# A nanobody against Gar1: a walk-through of successive variants

The target is H/ACA RNA-protein complex protein Gar1, from Methanomicrobia archaeon; the sequence shown may be one domain of it.

Target sequence: MATKGKRLGTVLHVLNDQVIVRSGKLNIKRVLNATVVTAEKQQIGTVYDVFGPVGHPYVSIKVFASVKREELPQMTVFLR

Starting nanobody, numbered straight along the chain: EVQLVESGGGLVQAGGSLRLSCVASGITLSGNRLAWYRQPPGNERDWVATIIDVLPLYADSVKGRFTVSRDNAKNTLYLQMNSLEPEDTATYYCWDSKNRIWGQGTLVTVSS

Predicted starting complex, target first:
């Protein structure tokens, strides 16, 4: 039985090899460098940075070169 | 060794402007992010602005008044602060989230 990790949020922006997600509260130390996946468990990248308001931070994800970035806008992503 | 050095703070009257600079060394700015935070007297450090590649993001309290920008050739992050209010009084810090390093800060005092 595969369990999804914590829901991170929805992709707001795609910038070259990074995507930006607006998230809820996070433990920054646990989240940095964590692998990010789709609902189908496809790995899309790793958490690169967390910034912004504490309760609703922005999360920057460095996306793997193999990922089709045009499909990411509005997609919900998860921590693995 | 990573270093961040802020400058440009000072005393300014409400309605005035200041431009802050953060010079980074020991990192390549184009692959990293620097952000501006501020700590008002007696309060916690608050996020102000971040620039990711070409995308600037701002705290609601400063939108329309502050502009973050960077010069990758000079490895420098800027914060243009316009229409300053007394509530903007704080020590302003540059932050590198990858290396978890703060600068020493530059004090901005806005008098009414």

Structures and outcomes alike are computed, not measured: the effect of each replacement is inferred from how favorably a structure prediction model rates the interface, and whether any of these designs really binds is unknown.

Variant 1. Two replacements go into the starting nanobody: glycine 31 to lysine in the first binding loop (CDR1), and valine 54 to serine in the second (CDR2). The modelled interaction gets stronger, and both are carried forward. The contacts do not explain why. Gly31 used its backbone to hydrogen-bond the target's Tyr48, and Lys31 has no lasting contact with the target. Position 54 touches nothing before or after. Even the hydrogen bond from the binder's Asp53 to the target's Asn16 disappears. With the two made together, neither can be given the credit.

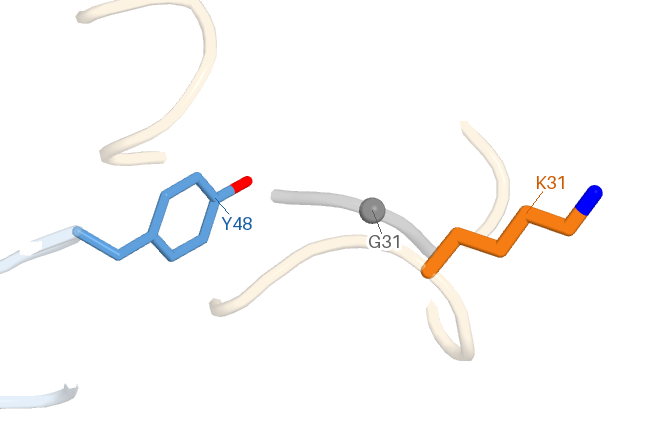
Close-up of glycine 31 to lysine, with the old side chain in gray, the new one in orange and the target's Tyr48 in blue. Only one of the repeated predictions is pictured each time, with dashes for its possible hydrogen bonds; the text follows the consensus of the predictions, so the two can differ.

Variant 2. Leucine 57 to lysine, in CDR2, is paired with serine 97 to asparagine, in the third binding loop (CDR3). The modelled interaction gets much weaker, so the running best stands. Leu57 packs against the target's Phe51 and Tyr58, while Ser97 hydrogen-bonds the target's Asp49. With both changed, the model no longer places the binder reliably, so new contacts cannot be read. A likely contributor is the charged lysine, which suits a greasy, aromatic surface poorly, but the asparagine may share the blame.

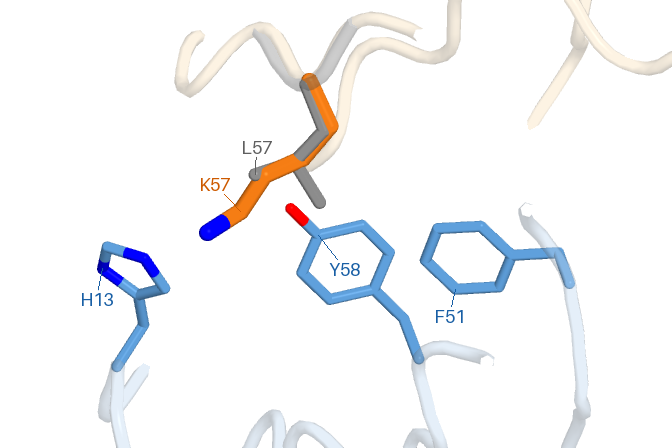
Close-up of leucine 57 to lysine, laid onto the earlier design's pose, with the target's His13, Phe51 and Tyr58.

Variant 3. Here a single replacement is tried, threonine 50 to alanine, at the start of CDR2. The modelled interaction gets weaker, and the threonine stays. Thr50 packs on the target's Phe51; the alanine version has no dependable predicted pose. Alanine is smaller, so the simplest inference is that it fills less of the space beside that ring. Because nothing else changes, this loss belongs to position 50 alone.

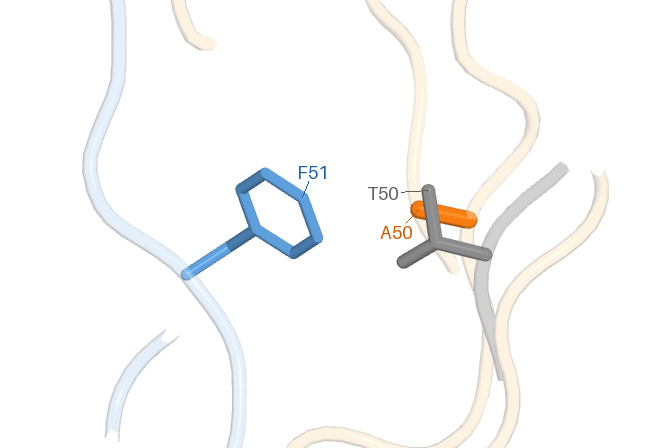
Close-up of threonine 50 to alanine, with the target's Phe51.

Variant 4. Two CDR2 residues change: aspartate 53 to lysine and leucine 55 to valine. Together they make the modelled interaction much weaker, and neither is kept. In the running best, Asp53 makes only slight contact with the target's Leu15 and Asn16, whereas Leu55 packs on its His13. The altered loop is not placed with confidence. Valine is shorter than leucine and may reach the target less well, while the lysine reverses a charge; the pair cannot say which matters more.

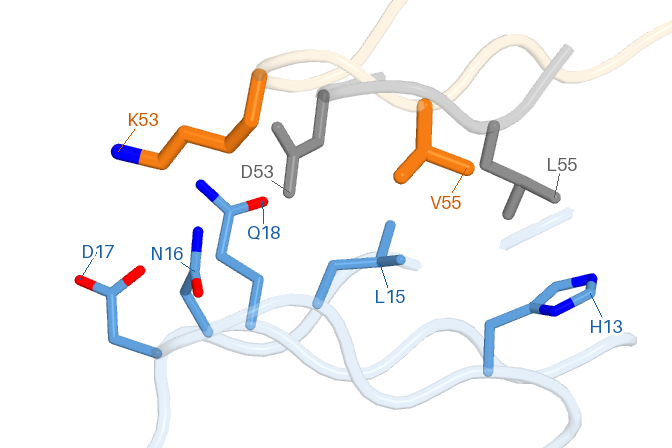
Close-up of leucine 55 to valine and aspartate 53 to lysine, with the target's His13, Leu15, Asn16, Asp17 and Gln18.

Variant 5. Asparagine 32 to serine is tried by itself in CDR1. The modelled interaction is essentially unchanged, and the running best keeps its asparagine. This fits the contacts: neither side chain has a lasting partner on the target in these models. Both are small to medium, polar and uncharged, so the exchange is mild as well.

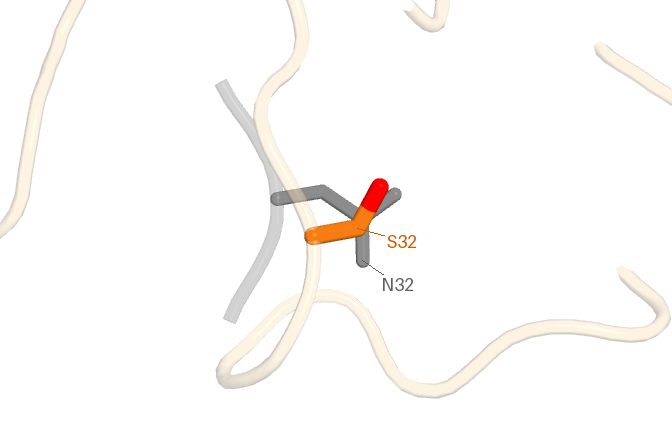
Close-up of asparagine 32 to serine, with no target residue close enough to be drawn.

Variant 6. Leucine 57 is replaced again, this time by arginine, alongside serine 97 to aspartate. The modelled interaction gets much weaker, and both replacements are dropped. Leu57 gives up its place against the target's Phe51 and Tyr58, Ser97 its hydrogen bond to the target's Asp49, and no trustworthy pose replaces them. Two charge problems are plausible: arginine against a mostly greasy patch, and a binder aspartate facing a target aspartate of the same charge. They were not tested apart.

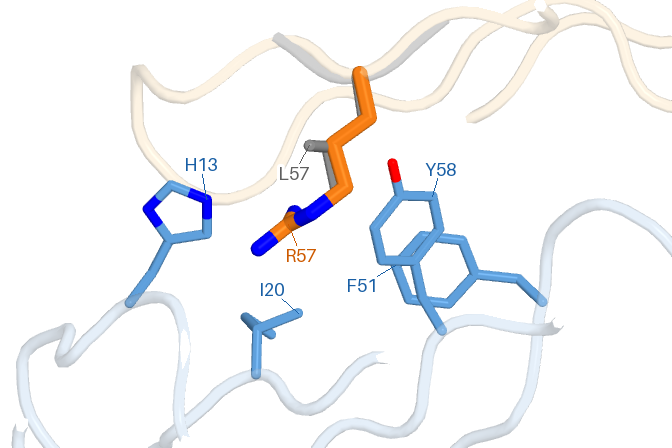
Close-up of leucine 57 to arginine, laid onto the earlier design's pose, with the target's His13, Ile20, Phe51 and Tyr58.

Variant 7. Asparagine 32 to serine returns, now with proline 56 to isoleucine in CDR2. The modelled interaction gets stronger, and both replacements join the running best. Neither position has a steady contact with the target before or after, so the contacts offer no mechanism. There is a useful comparison, though: variant 5 made the serine change alone in the same background and shifted almost nothing. The gain therefore seems to come from Ile56, or from its combination with Ser32.

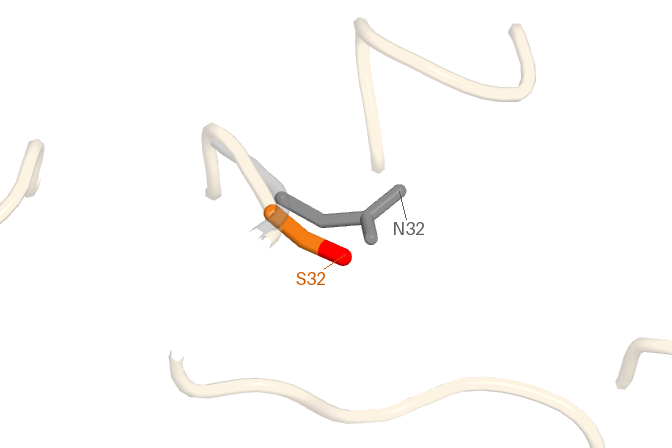
Close-up of asparagine 32 to serine, with no target residue close enough to be drawn.

Variant 8. Leucine 55 to glycine and leucine 57 to methionine alter two neighboring CDR2 side chains. The modelled interaction gets much weaker, and the leucines remain. Met57 still packs on the target's Phe51 and Tyr58 and adds Ile20. Gly55, with no side chain to offer, loses the packing Leu55 had on His13 and Leu15. New contacts from the binder's Arg33 to Asp49 and from its Asp53 to Gln18 do not make up the difference. The glycine looks the likelier culprit, though the pair does not prove it.

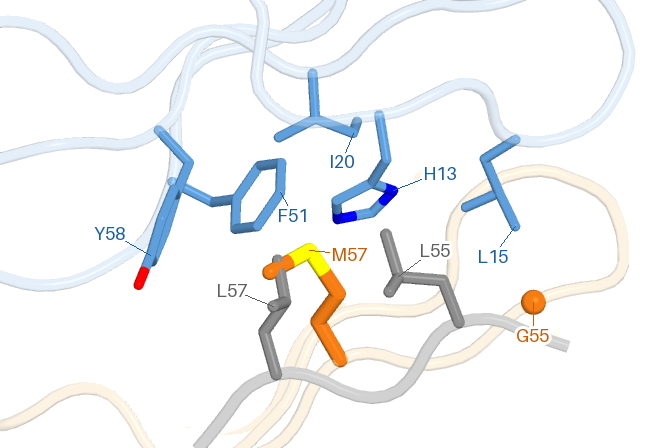
Close-up of leucine 57 to methionine and leucine 55 to glycine, with the target's His13, Leu15, Ile20, Phe51 and Tyr58.

Variant 9. Two asparagines enter CDR2, replacing aspartate 53 and leucine 57. Again the modelled interaction gets much weaker, and the running best is untouched. Asp53 has little to lose, with only slight contact to the target's Leu15 and Asn16. Leu57 has more, since it packs on Phe51 and Tyr58. The new pose is too uncertain to interpret. Asparagine carries no charge but is still polar, which probably suits position 57 poorly; the share due to position 53 stays open.

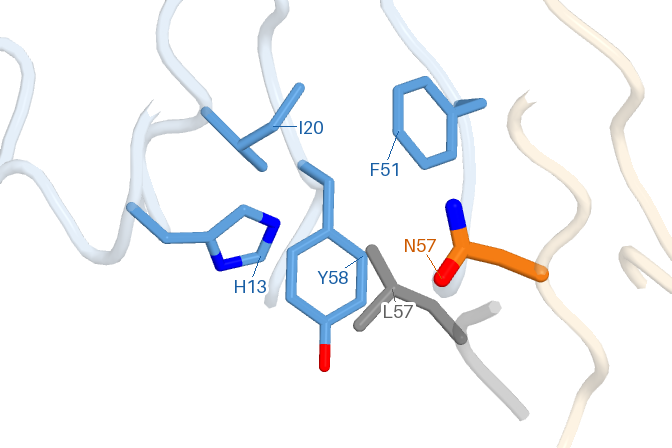
Close-up of leucine 57 to asparagine, with the target's His13, Ile20, Phe51 and Tyr58.

Variant 10. Threonine 50 to isoleucine is combined with isoleucine 52 to leucine, keeping both CDR2 positions free of charge. The modelled interaction nevertheless gets much weaker, and neither replacement is retained. On paper the contacts look sound: Ile50 still packs on the target's Phe51, and Leu52 keeps Leu15 and Phe51 while adding Ile20. The contacts therefore do not explain the drop. More greasy contact is evidently not enough to secure a better prediction here.

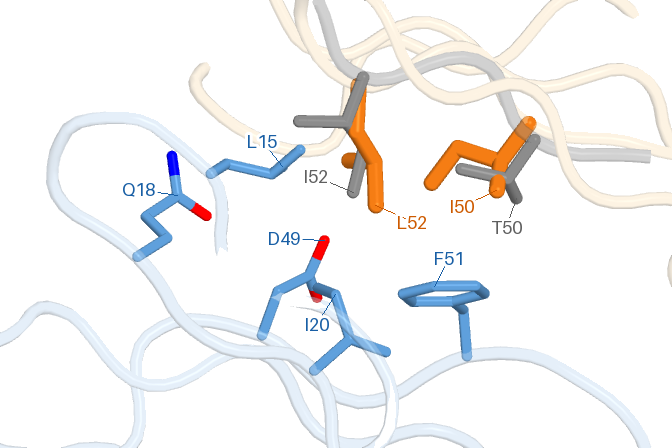
Close-up of isoleucine 52 to leucine and threonine 50 to isoleucine, with the target's Leu15, Gln18, Ile20, Asp49 and Phe51.

Variant 11. Arginine 33 to glycine removes a large, charged side chain from CDR1. The modelled interaction gets stronger, and Gly33 is carried forward. Arg33 had been packing on the target's Tyr48, and Gly33 has no steady contact of its own. Other binder residues gain instead: the backbones of Ser32 and Lys98 hydrogen-bond the target's Gln18 and Tyr48 respectively, and the side chain of Arg100 hydrogen-bonds the backbone of Tyr48. A plausible reading is that losing the bulky arginine makes room for these contacts.

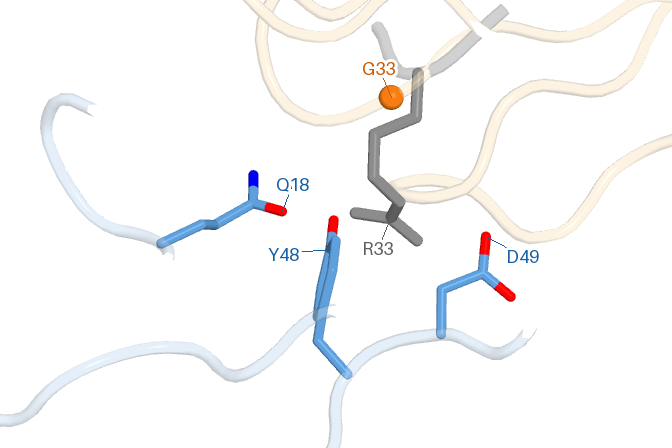
Close-up of arginine 33 to glycine, with the target's Gln18, Tyr48 and Asp49.

Variant 12. Both replacements here introduce threonine: serine 32 in CDR1 and isoleucine 52 in CDR2. The modelled interaction gets much weaker, and both are set aside. Ser32 had its backbone hydrogen bond to the target's Gln18 and packed on Tyr48; Ile52 packed on Leu15 and Phe51. No confident arrangement survives. Threonine is more polar than isoleucine, so it may be a poor match for the greasy residues facing position 52, but the change at position 32 came with it.

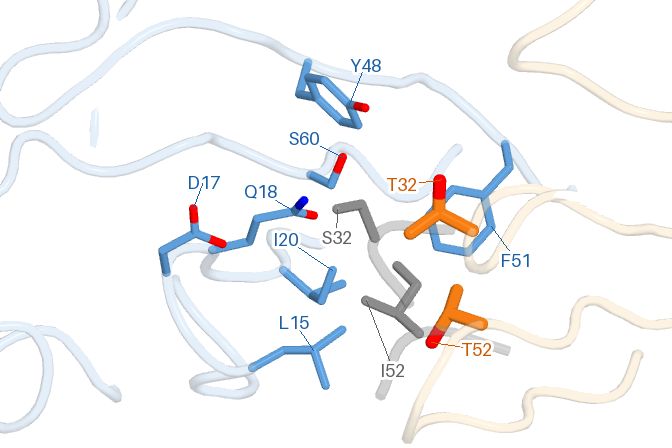
Close-up of isoleucine 52 to threonine and serine 32 to threonine, with the target's Leu15, Asp17, Gln18, Ile20, Tyr48, Phe51 and Ser60.

Variant 13. Threonine 50 to leucine and leucine 55 to threonine put a greasy side chain at one CDR2 position and a polar one at the other. The modelled interaction gets much weaker, and the running best is kept. The whole pose shifts. Leu50 packs on the target's Tyr58 rather than Phe51, and Thr55 makes only faint contact with His13 and Tyr58. The binder's Trp47 loses Phe51 and Tyr58, and Ser32 loses its bond to Gln18. Ile52 gains His13 and Ile20, and Tyr37 hydrogen-bonds the backbone of Gly52, without rescuing the prediction. The two positions evidently do not simply trade roles.

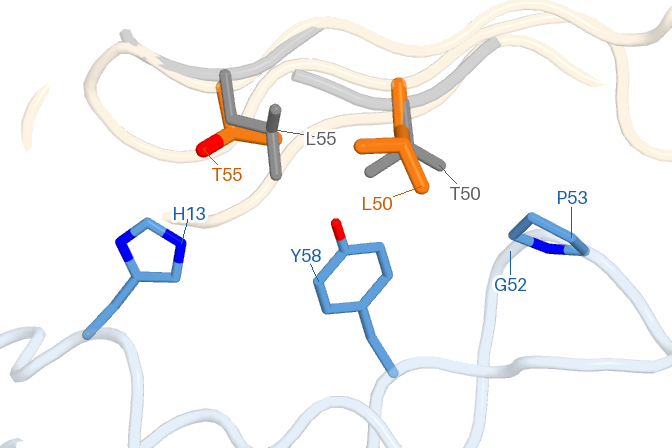
Close-up of leucine 55 to threonine and threonine 50 to leucine, with the old binder laid onto the new pose and the target's His13, Gly52, Pro53 and Tyr58.

Variant 14. Leucine 55 to isoleucine is a single replacement between side chains of equal size and similar greasiness. The modelled interaction gets weaker, and leucine stays. Leu55 packs on the target's His13 and Leu15. Ile55 keeps His13 but exchanges Leu15 for Ile20, while the binder's Ile52 and Asp53 pick up Ile20 and Leu15. Since only the branching of the side chain differs, shape seems to matter at position 55, not just greasiness.

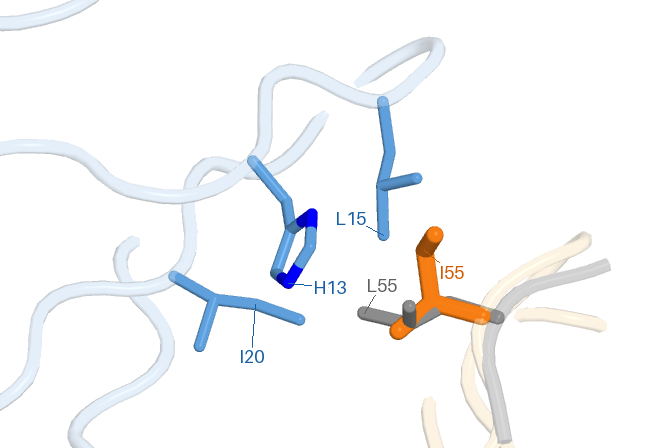
Close-up of leucine 55 to isoleucine, with the target's His13, Leu15 and Ile20.

Variant 15. Serine 32 goes back to asparagine, and serine 97 in CDR3 becomes threonine. The modelled interaction gets stronger, and both are carried forward. Asn32 repeats the contacts of Ser32, a backbone hydrogen bond to the target's Gln18 and packing on Tyr48. Thr97 keeps the hydrogen bond to Asp49 and the packing on Tyr48, and now packs on Asp49 too. Threonine retains serine's hydroxyl and adds a methyl group, which may account for the extra contact. The replacements were not separated, so the credit is shared.

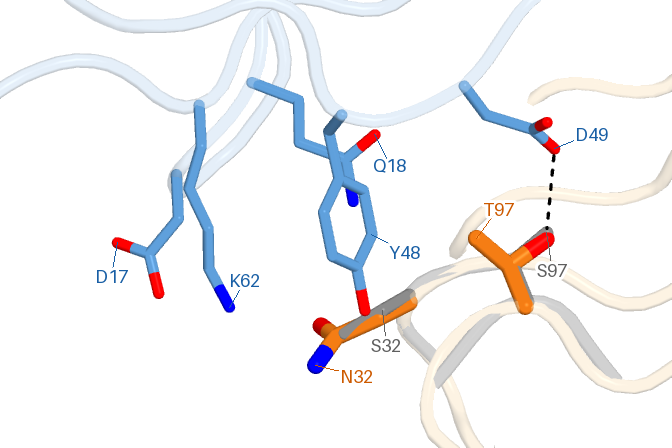
Close-up of serine 32 to asparagine and serine 97 to threonine, with the target's Asp17, Gln18, Tyr48, Asp49 and Lys62.

Variant 16. Leucine 57 to asparagine is tried once more, now with lysine 98 to arginine in CDR3. The modelled interaction gets much weaker, and neither replacement is adopted. Leu57 was packed on the target's Phe51 and Tyr58, whereas Lys98 only grazed Tyr48. The resulting pose cannot be trusted. Lysine to arginine preserves the positive charge, so the polar asparagine on a greasy patch is the more likely problem, though this remains an inference.

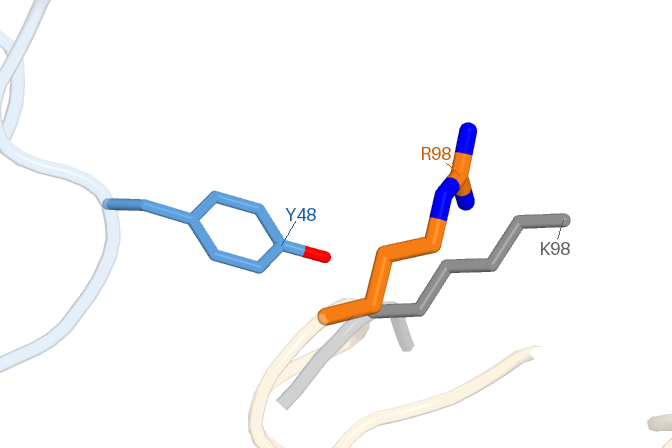
Close-up of lysine 98 to arginine, laid onto the earlier design's pose, with the target's Tyr48.

Variant 17. Asparagine 32 to serine accompanies leucine 57 to tryptophan, a large aromatic side chain. The modelled interaction stays about the same, and the running best is unchanged. Trp57 keeps the target's Phe51 and Tyr58 and adds Ile20, and the binder's Arg100 now packs on Tyr48. Against that, Ser32 holds its backbone bond to Gln18 but no longer packs on Tyr48, and Trp47 loses Tyr58. These gains and losses may roughly cancel. Position 57 appears to accept a bulky aromatic in this pairing.

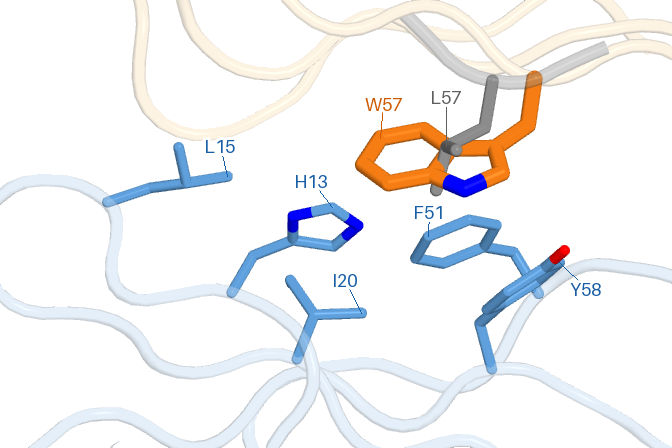
Close-up of leucine 57 to tryptophan, with the target's His13, Leu15, Ile20, Phe51 and Tyr58.

Variant 18. Asparagine 32 to serine appears again, this time with lysine 98 to leucine. The modelled interaction gets much weaker, and both are rejected. Asn32 had its backbone bond to the target's Gln18 and its packing on Tyr48; Lys98 made slight contact with Tyr48. Neither can be traced in the new, unreliable pose. Serine 32 was tolerated in variant 17, so suspicion falls on the loss of lysine's charge at position 98. Its faint contact does not explain so large an effect.

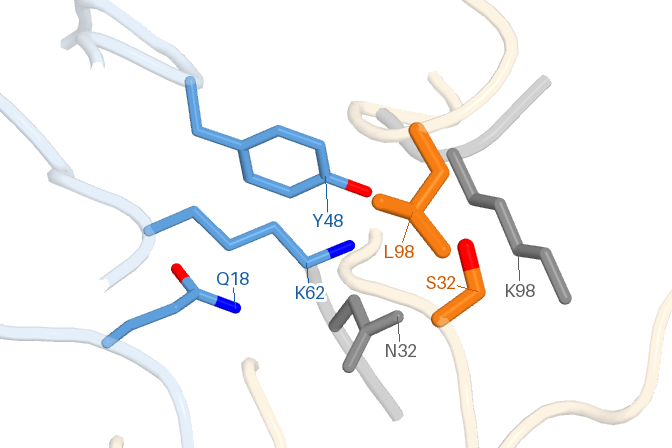
Close-up of lysine 98 to leucine and asparagine 32 to serine, laid onto the earlier design's pose, with the target's Gln18, Tyr48 and Lys62.

Variant 19. Threonine 50 to isoleucine is combined with arginine 100 to lysine in CDR3. The modelled interaction gets much weaker, and the running best remains as it was. Thr50 packs on the target's Phe51, and the side chain of Arg100 hydrogen-bonds the backbone of Tyr48. No firm pose emerges afterward. Lysine keeps the positive charge but has fewer hydrogen-bonding groups than arginine, which may weaken that link; isoleucine 50 also featured in the failed pair of variant 10.

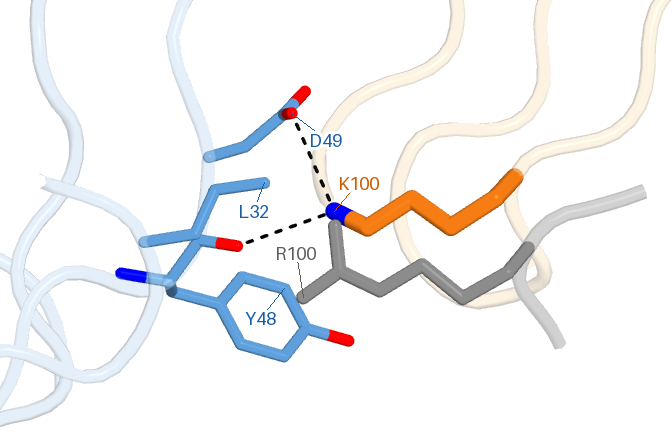
Close-up of arginine 100 to lysine, with the target's Leu32, Tyr48 and Asp49.

The overall best is therefore the design from variant 15. It differs from the start by Lys31, Gly33, Ser54, Ile56 and Thr97, and its modelled interaction is much stronger, with a confidently predicted interface.

Final nanobody: EVQLVESGGGLVQAGGSLRLSCVASGITLSKNGLAWYRQPPGNERDWVATIIDSLILYADSVKGRFTVSRDNAKNTLYLQMNSLEPEDTATYYCWDTKNRIWGQGTLVTVSS

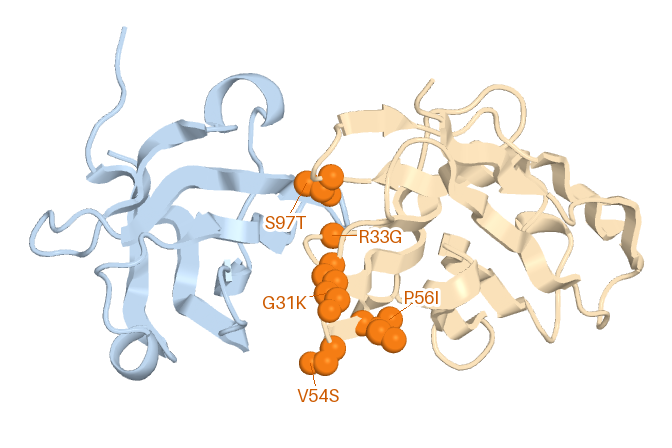
The whole final complex, with the target in pale blue, the binder in pale orange and the side chains that differ from the start as orange spheres.

What this target wants from a binder, as far as the predictions show, is a greasy CDR2 surface flanked by a few well-placed polar contacts. The greasy part faces the target's His13, Leu15, Phe51 and Tyr58. Leucine is favored at binder position 55, where even isoleucine costs something. At position 57 the predictions favor leucine, with tryptophan apparently tolerated; lysine, arginine and asparagine all appeared in much weaker pairs. Isoleucine is the best choice seen at position 52, and Trp47, never varied, packs broadly across Phe51, Gly52, Pro53 and Tyr58. Position 50 favors threonine: alanine alone is worse, and isoleucine and leucine occur only in failing pairs.

The polar part faces Gln18, Tyr48 and Asp49. A small hydroxyl side chain at position 97 suits Asp49, with threonine present in the best design. Position 32 accepts asparagine or serine, since its backbone makes the bond to Gln18. Arg100 and Lys98 are best left alone, although their replacements were tested only in pairs. Glycine at position 33 is favored over arginine, even though arginine had contacts of its own.

The things to avoid are charged or polar side chains against the greasy patch, and the assumption that more contacts mean a better prediction. Helpful changes at positions 31, 54 and 56 showed no steady contact with the target, so their benefit remains unexplained.